Fitting a nanobody to a flavodoxin-like domain

How can a binder grip a surface that mixes greasy side chains with charges of both signs? This site, on a flavodoxin-like domain-containing protein from Actinomycetes, combines strands bearing tyrosines, leucines and arginines with an aspartate-rich loop. Burying nonpolar groups is favorable, but polar groups stripped of water need new partners.

Target sequence: MTVHLTYGTATHTGSELAQLITERTGITFNSHDSYYRGKYEAADIPAGRVEIQPNTIPSDDGHDDLYTPNHPDIRTLLLISTSDPNRDLTTQLGSIDGLHPLTERAT

Starting nanobody: QVQLVESGGGLVQAGGSLRLSCAASGFTSSIKVMAWYRQAPGKEREWVAAISLRRGTPKYADSVKGRFTISRDNAKNTVYLQMNSLKPEDTAVYYCYVLSENIYWGQGTQVTVSA

The predicted pose of the binder on its target:
């Protein structure tokens, strides 16, 4: 019953995308860091979670992999997990130039 | 169908140990990273430990280094978190995290450490 949505952008940084989303939706992000995700933004929302992170996976040898190798031009990912998919949120995201839906999966 | 099955949480006294498990199944793409996060009431979800499946190199948040050990059974796509020397500050819901073609979260398992 959880939907996982992934969007990507080739043009926005994580901080720029976070600002654009905050402006459209009122979602307030907090900054975090973890080894294999790098610096990322995250927000809890009533029915789920929204995260913004780089498309790269750091490696020990300096040769980074991609989170989405089928989309090598994408620099920044927007990741949404929700038990209550919200058409308002997806409509608001559609107003952001350069942000494209990549995948949708249910679990 | 993608599934994450978490287990191993519970109530334990300070200084005790718990072992968490997360079994991942139904993935059609290669799993790249498995990790544990935790979230205490009223706090942000925070990273605890992660392991890269290609190289198997464990990484830890500073707050758990030396006390927690992440490991993986490659044949079963299962990650473990051995938690030793537990402190009341470790009390949280612990979430399994799996990166493949998408990011997937488990439902969480409660760990409660009493003084």

Every structure and outcome here is computed rather than measured. Numbering is sequential along each chain, not by an antibody scheme. All edits are in the nanobody, and each mutant is made from and compared with the best design so far.

What does Lys59Tyr do in CDR2? It is predicted to impair binding severely. The lysine lies against the target's Tyr35 and Tyr36 and pairs with its Asp60. Tyrosine cannot form that salt bridge, and the mutant has no reliable placement, so the original stays.

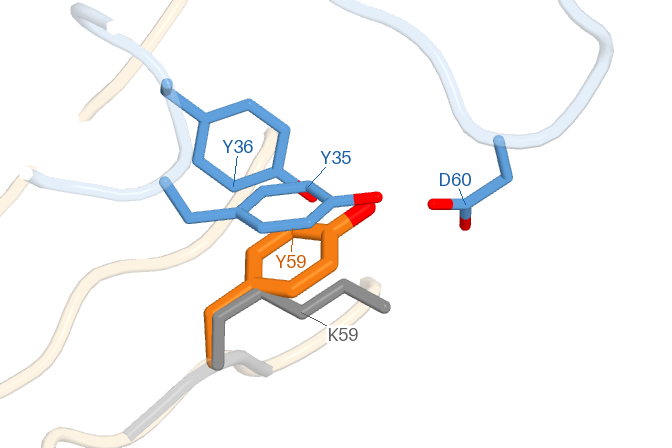
Lys59Tyr laid onto the earlier design's pose near target Tyr35, Tyr36 and Asp60, with the old side chain gray, the new one orange and target residues blue. Each close-up shows one of several predicted models, with close polar atoms joined by dashes; the text goes by what most predictions agree on, which may be fewer bonds.

How does Ser52Tyr fare in the same loop? It is expected to reduce affinity and is dropped. The small serine rests against target Tyr36. A ring may crowd that spot, though the mutant's pose is too uncertain to tell.

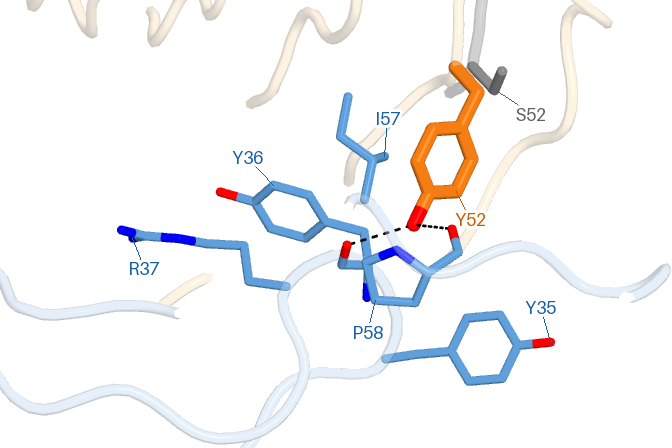
Ser52Tyr near target Tyr35, Tyr36, Arg37 and Ile57.

What follows from Asn102His in CDR3? Predicted binding hardly changes, so asparagine stays. Its hydrogen bonds to target Thr6 and Thr103 give way to histidine's packing and hydrogen bonding with target Arg105, apparently an even trade.

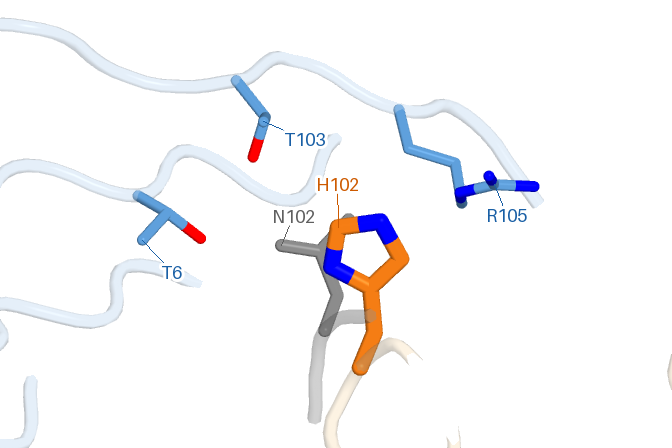
Asn102His with target Thr6, Thr103 and Arg105.

And Leu99Glu, also in CDR3? This mutant is inferior by the score and is set aside. Leucine nestles against target Ile57 and Tyr67. A charge may be costly beside those nonpolar groups, but no dependable pose emerges.

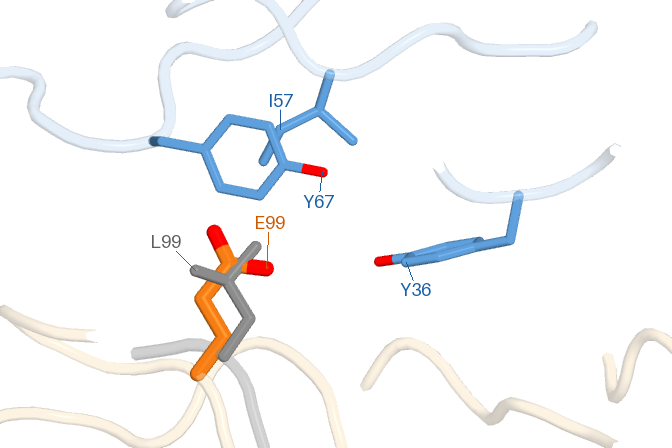
Leu99Glu near target Tyr36, Ile57 and Tyr67.

What happens with Glu101Gly in CDR3? Expected affinity is about the same, and the edit is not kept. Glutamate forms a salt bridge with target Arg105, whereas glycine only grazes target Tyr67. The ion pair seems to add little.

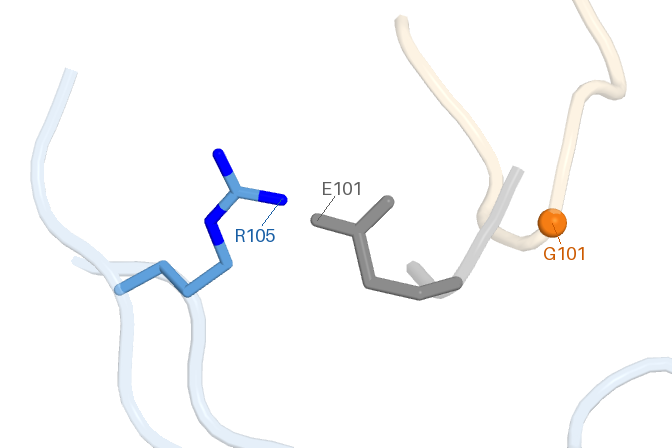
Glu101Gly with target Arg105.

How does Val33Ile/Ser52Val/Tyr104Pro, spanning all three CDRs, compare? It is predicted to impair binding and is discarded. Originally the binder's Val33 and Ser52 touch target Tyr36, and its Tyr104 touches target Thr107. The mutant cannot be placed with confidence, and no single edit can be blamed.

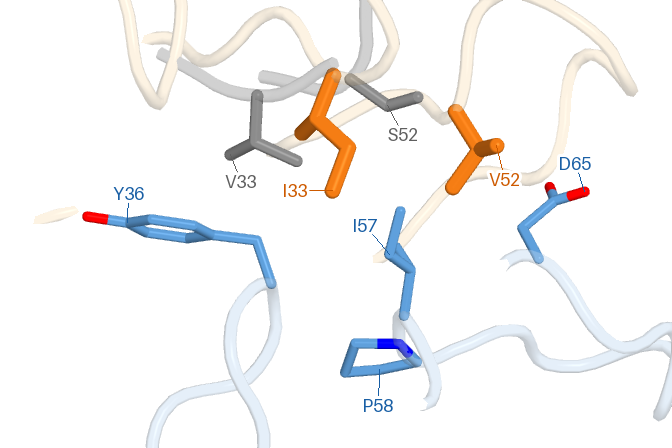
Val33Ile and Ser52Val near target Tyr36, Ile57, Pro58 and Asp65.

What is the effect of Arg54Gln in CDR2? It leaves the score essentially level, so arginine remains. Glutamine gives up the salt bridge to target Asp65, but the binder's neighboring Arg55 takes it over, which may compensate.

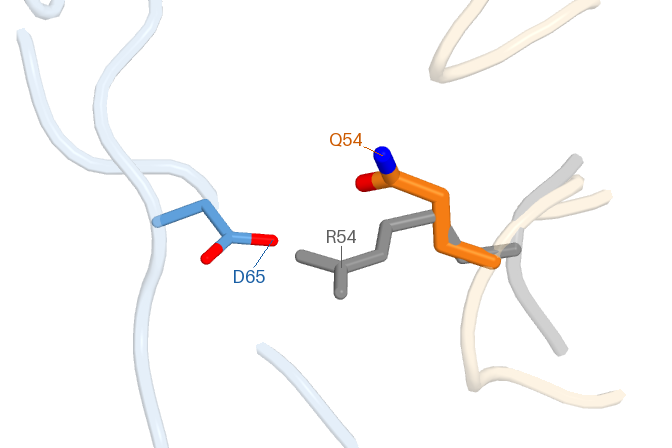
Arg54Gln with target Asp65.

What about Arg55Ile next door? Again predicted binding holds steady, and the edit is not adopted. Isoleucine merely brushes the acidic loop, while the binder's Arg54 inherits the salt bridge to target Asp61. The two arginines appear to cover for each other.

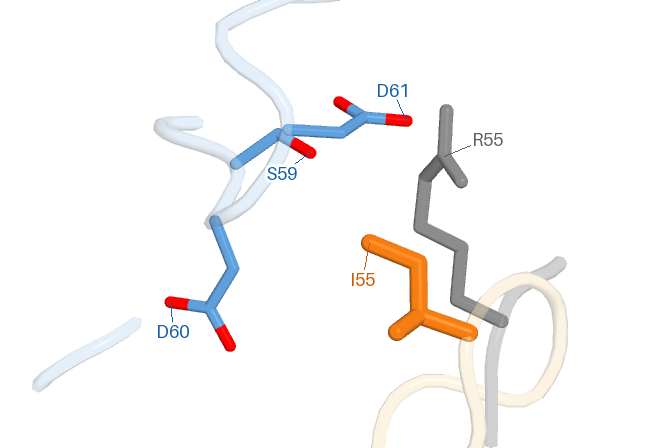
Arg55Ile with target Ser59, Asp60 and Asp61.

What comes of Ser29Asp/Leu99Gln/Asn102Phe? It is expected to enhance affinity greatly and becomes the best design so far. In CDR1, Asp29 pairs with target Arg105, where serine had no lasting contact. Gln99 keeps leucine's contact with target Tyr67 and hydrogen bonds to target Gln53. Phe102 trades asparagine's hydrogen bonds for packing across target His4, Thr103, Glu104 and Arg105. Any of the three could contribute to the gain.

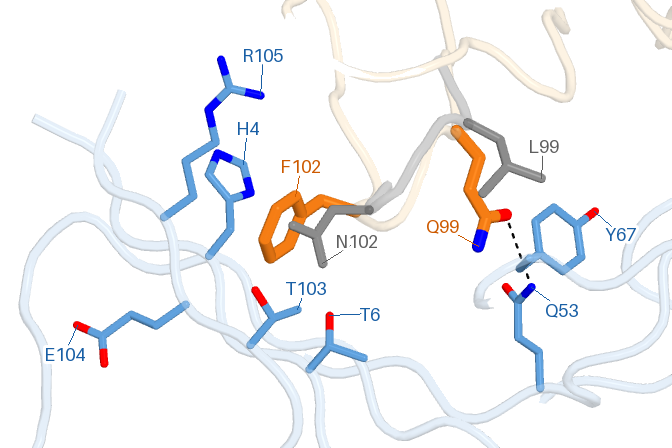
Asn102Phe and Leu99Gln with target His4, Gln53, Tyr67, Thr103, Glu104 and Arg105.

Does Ile103Met in CDR3 change anything? It is predicted to improve binding and is carried forward. Isoleucine touches target Glu51 and Leu79. Methionine keeps those contacts and the backbone hydrogen bond to target His4, and also packs against target Arg49, Val50, Ile80 and Ser81. Its long, flexible chain probably follows these strands more closely.

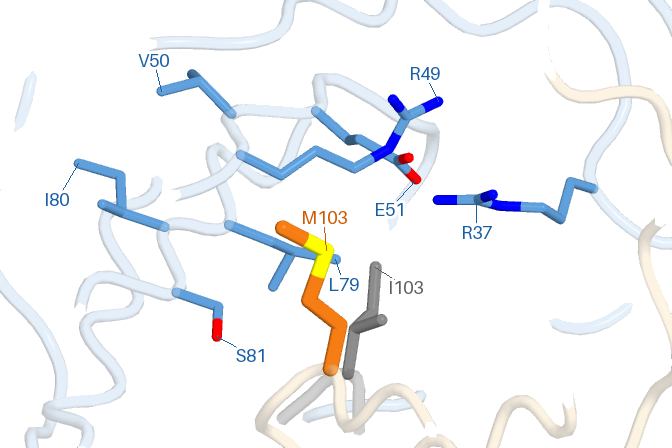
Ile103Met with target Arg49, Val50, Glu51, Leu79, Ile80 and Ser81.

Where does Arg54Gly/Gln99Glu/Met103Pro lead? By the score it is far inferior, and it is abandoned. Gly54 loses the salt bridge to target Asp65. Glu99 retains glutamine's contacts but adds a charge, and Pro103 shrinks methionine's broad packing to target Leu79 alone. Their separate costs are unknown.

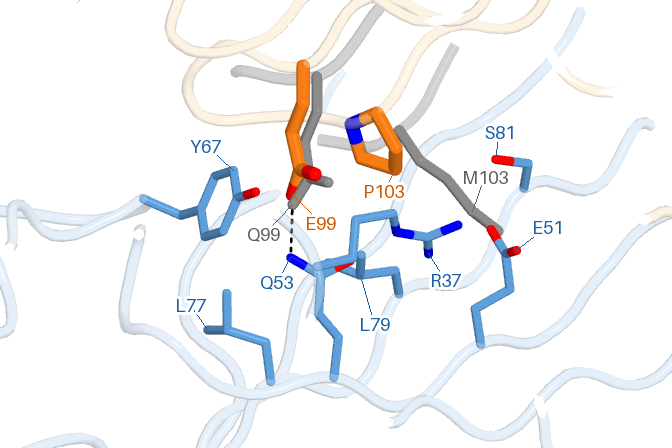
Met103Pro and Gln99Glu with target Glu51, Gln53, Tyr67, Leu79 and Ser81.

What does Ala50Lys bring to CDR2? A large drop in affinity is expected, so alanine stays. Both residues touch target Tyr36, but the binder's Asp62 loses its contact with target Tyr35. A long, charged chain probably fits poorly where a methyl group sat.

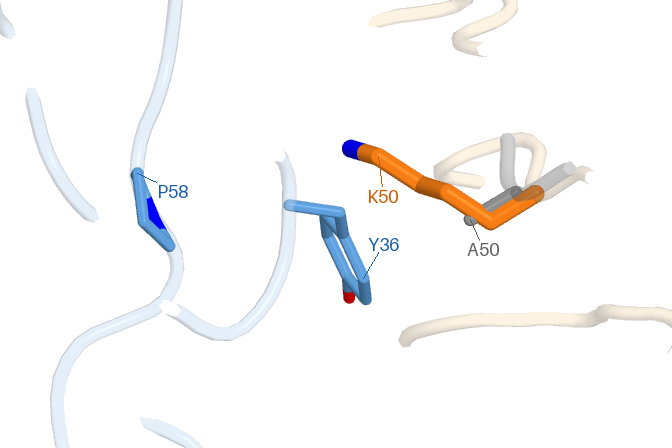
Ala50Lys with target Tyr36 and Pro58.

How does Arg54Lys perform? It is superior by the score and joins the best design so far. Lysine, like arginine, lies against target Asp65 and pairs with it, so this contact does not explain the gain. Small shifts elsewhere may help: the binder's Ser52 and Thr57 regain contacts with target Tyr36, although its Tyr37 and Trp47 lose theirs.

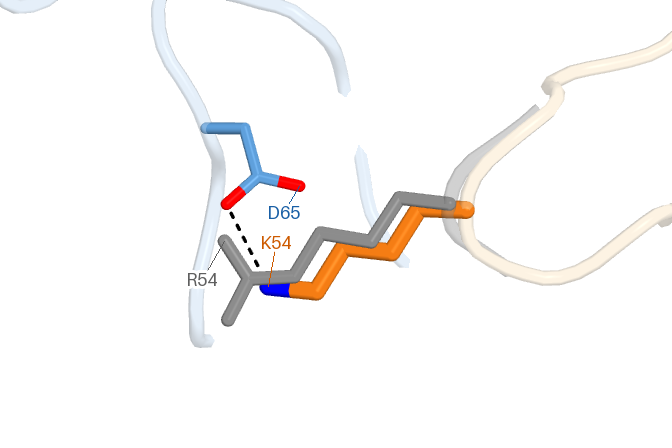
Arg54Lys with target Asp65.

What results from Gln99Phe? It is predicted to impair binding, and glutamine is retained. The ring still touches target Tyr67 and reaches target Leu77 and Leu79. However, the hydrogen bond to target Gln53 disappears, as does the one from binder Tyr97 to target Arg37. The extra nonpolar contact apparently does not repay these losses.

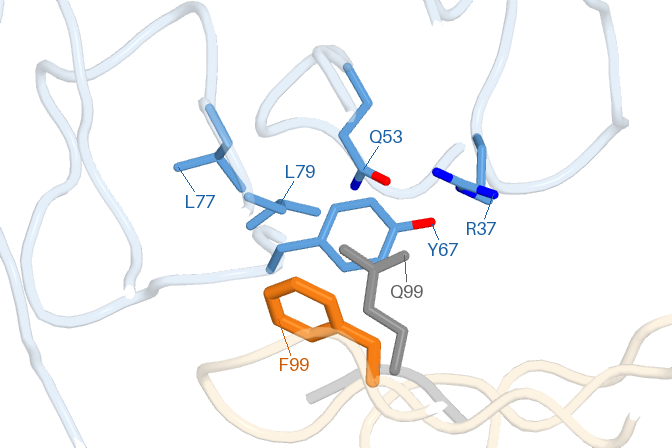
Gln99Phe with target Arg37, Gln53, Tyr67, Leu77 and Leu79.

How is Met103Tyr received? It is expected to reduce affinity sharply and is not kept. Tyrosine hydrogen bonds to the backbone of target Arg49, but loses the backbone bond to target His4 and the packing against target Val50 and Ile80. A rigid ring seems unable to settle as methionine does.

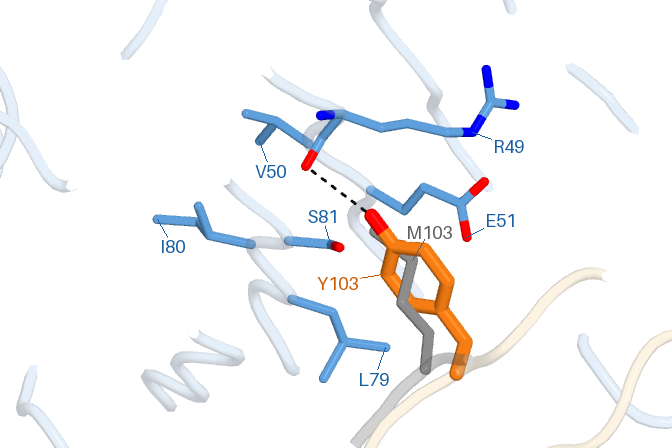
Met103Tyr with target Arg49, Val50, Glu51, Leu79, Ile80 and Ser81.

Does Ile51Phe in CDR2 matter? Predicted binding is practically unchanged, so isoleucine remains. Either residue only skims target Tyr36, suggesting that this position has little part in the interface.

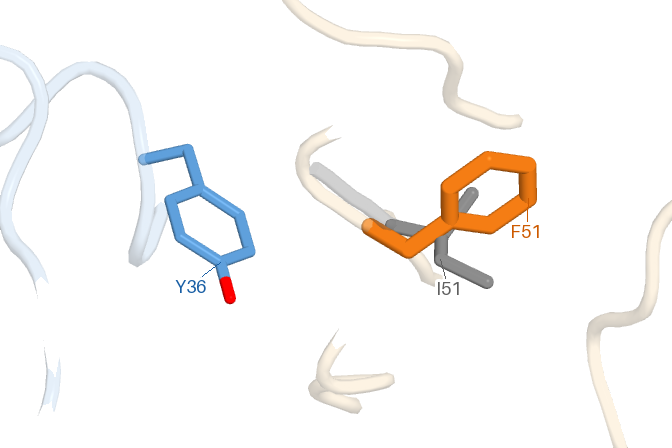
Ile51Phe with target Tyr36.

What about Tyr104Glu in CDR3? The mutant is much inferior by the score and is dropped. Tyrosine by now packs against target His4, and glutamate exchanges this for a salt bridge with target Arg105. Binder Val2 also leaves target Thr107. The lost packing is probably worth more than the new ion pair.

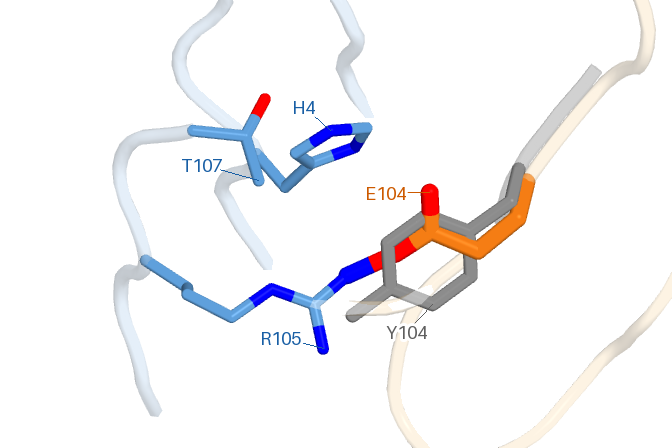
Tyr104Glu with target His4, Arg105 and Thr107.

What does Lys32Leu do in CDR1? It is expected to reduce affinity, so lysine stays. Both side chains lie against target Ile57 and Tyr67, leaving the difference unexplained by contacts. Lysine's charge may suit the acidic loop nearby.

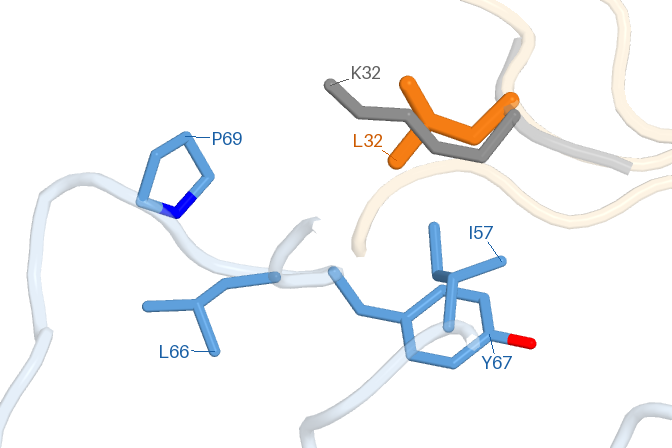
Lys32Leu with target Ile57, Leu66, Tyr67 and Pro69.

The best design overall carries Ser29Asp/Arg54Lys/Leu99Gln/Asn102Phe/Ile103Met. It is predicted to bind far better than the starting nanobody, and its interface is modelled with confidence.

Final nanobody: QVQLVESGGGLVQAGGSLRLSCAASGFTDSIKVMAWYRQAPGKEREWVAAISLKRGTPKYADSVKGRFTISRDNAKNTVYLQMNSLKPEDTAVYYCYVQSEFMYWGQGTQVTVSA

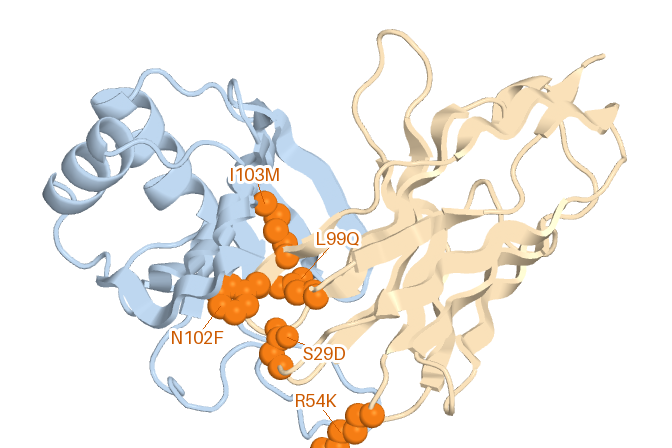
The whole final complex, with the target pale blue, the binder pale orange and side chains that differ from the start shown as orange spheres.

What, then, does this target want? Along its strands, the predictions favor close packing by CDR3: flexible, nonpolar methionine at binder position 103 and tyrosine at 104 against target His4. They also favor phenylalanine at 102 with neutral, polar glutamine at 99, though these arrived together with Asp29, whose salt bridge is not a steady contact in the final model.

Around target Tyr35 and Tyr36, the predictions favor keeping the binder's small Ala50 and Ser52 and its long Lys59. Toward the acidic loop they favor lysine at 54, with Arg55 beside it, and they prefer lysine to leucine at 32. Binder positions 51, 55 and 101 tolerated the substitutions tried. The things to avoid are bulk at 50 or 52, tyrosine at 59 or 103, phenylalanine at 99, and glutamate at 99 or 104.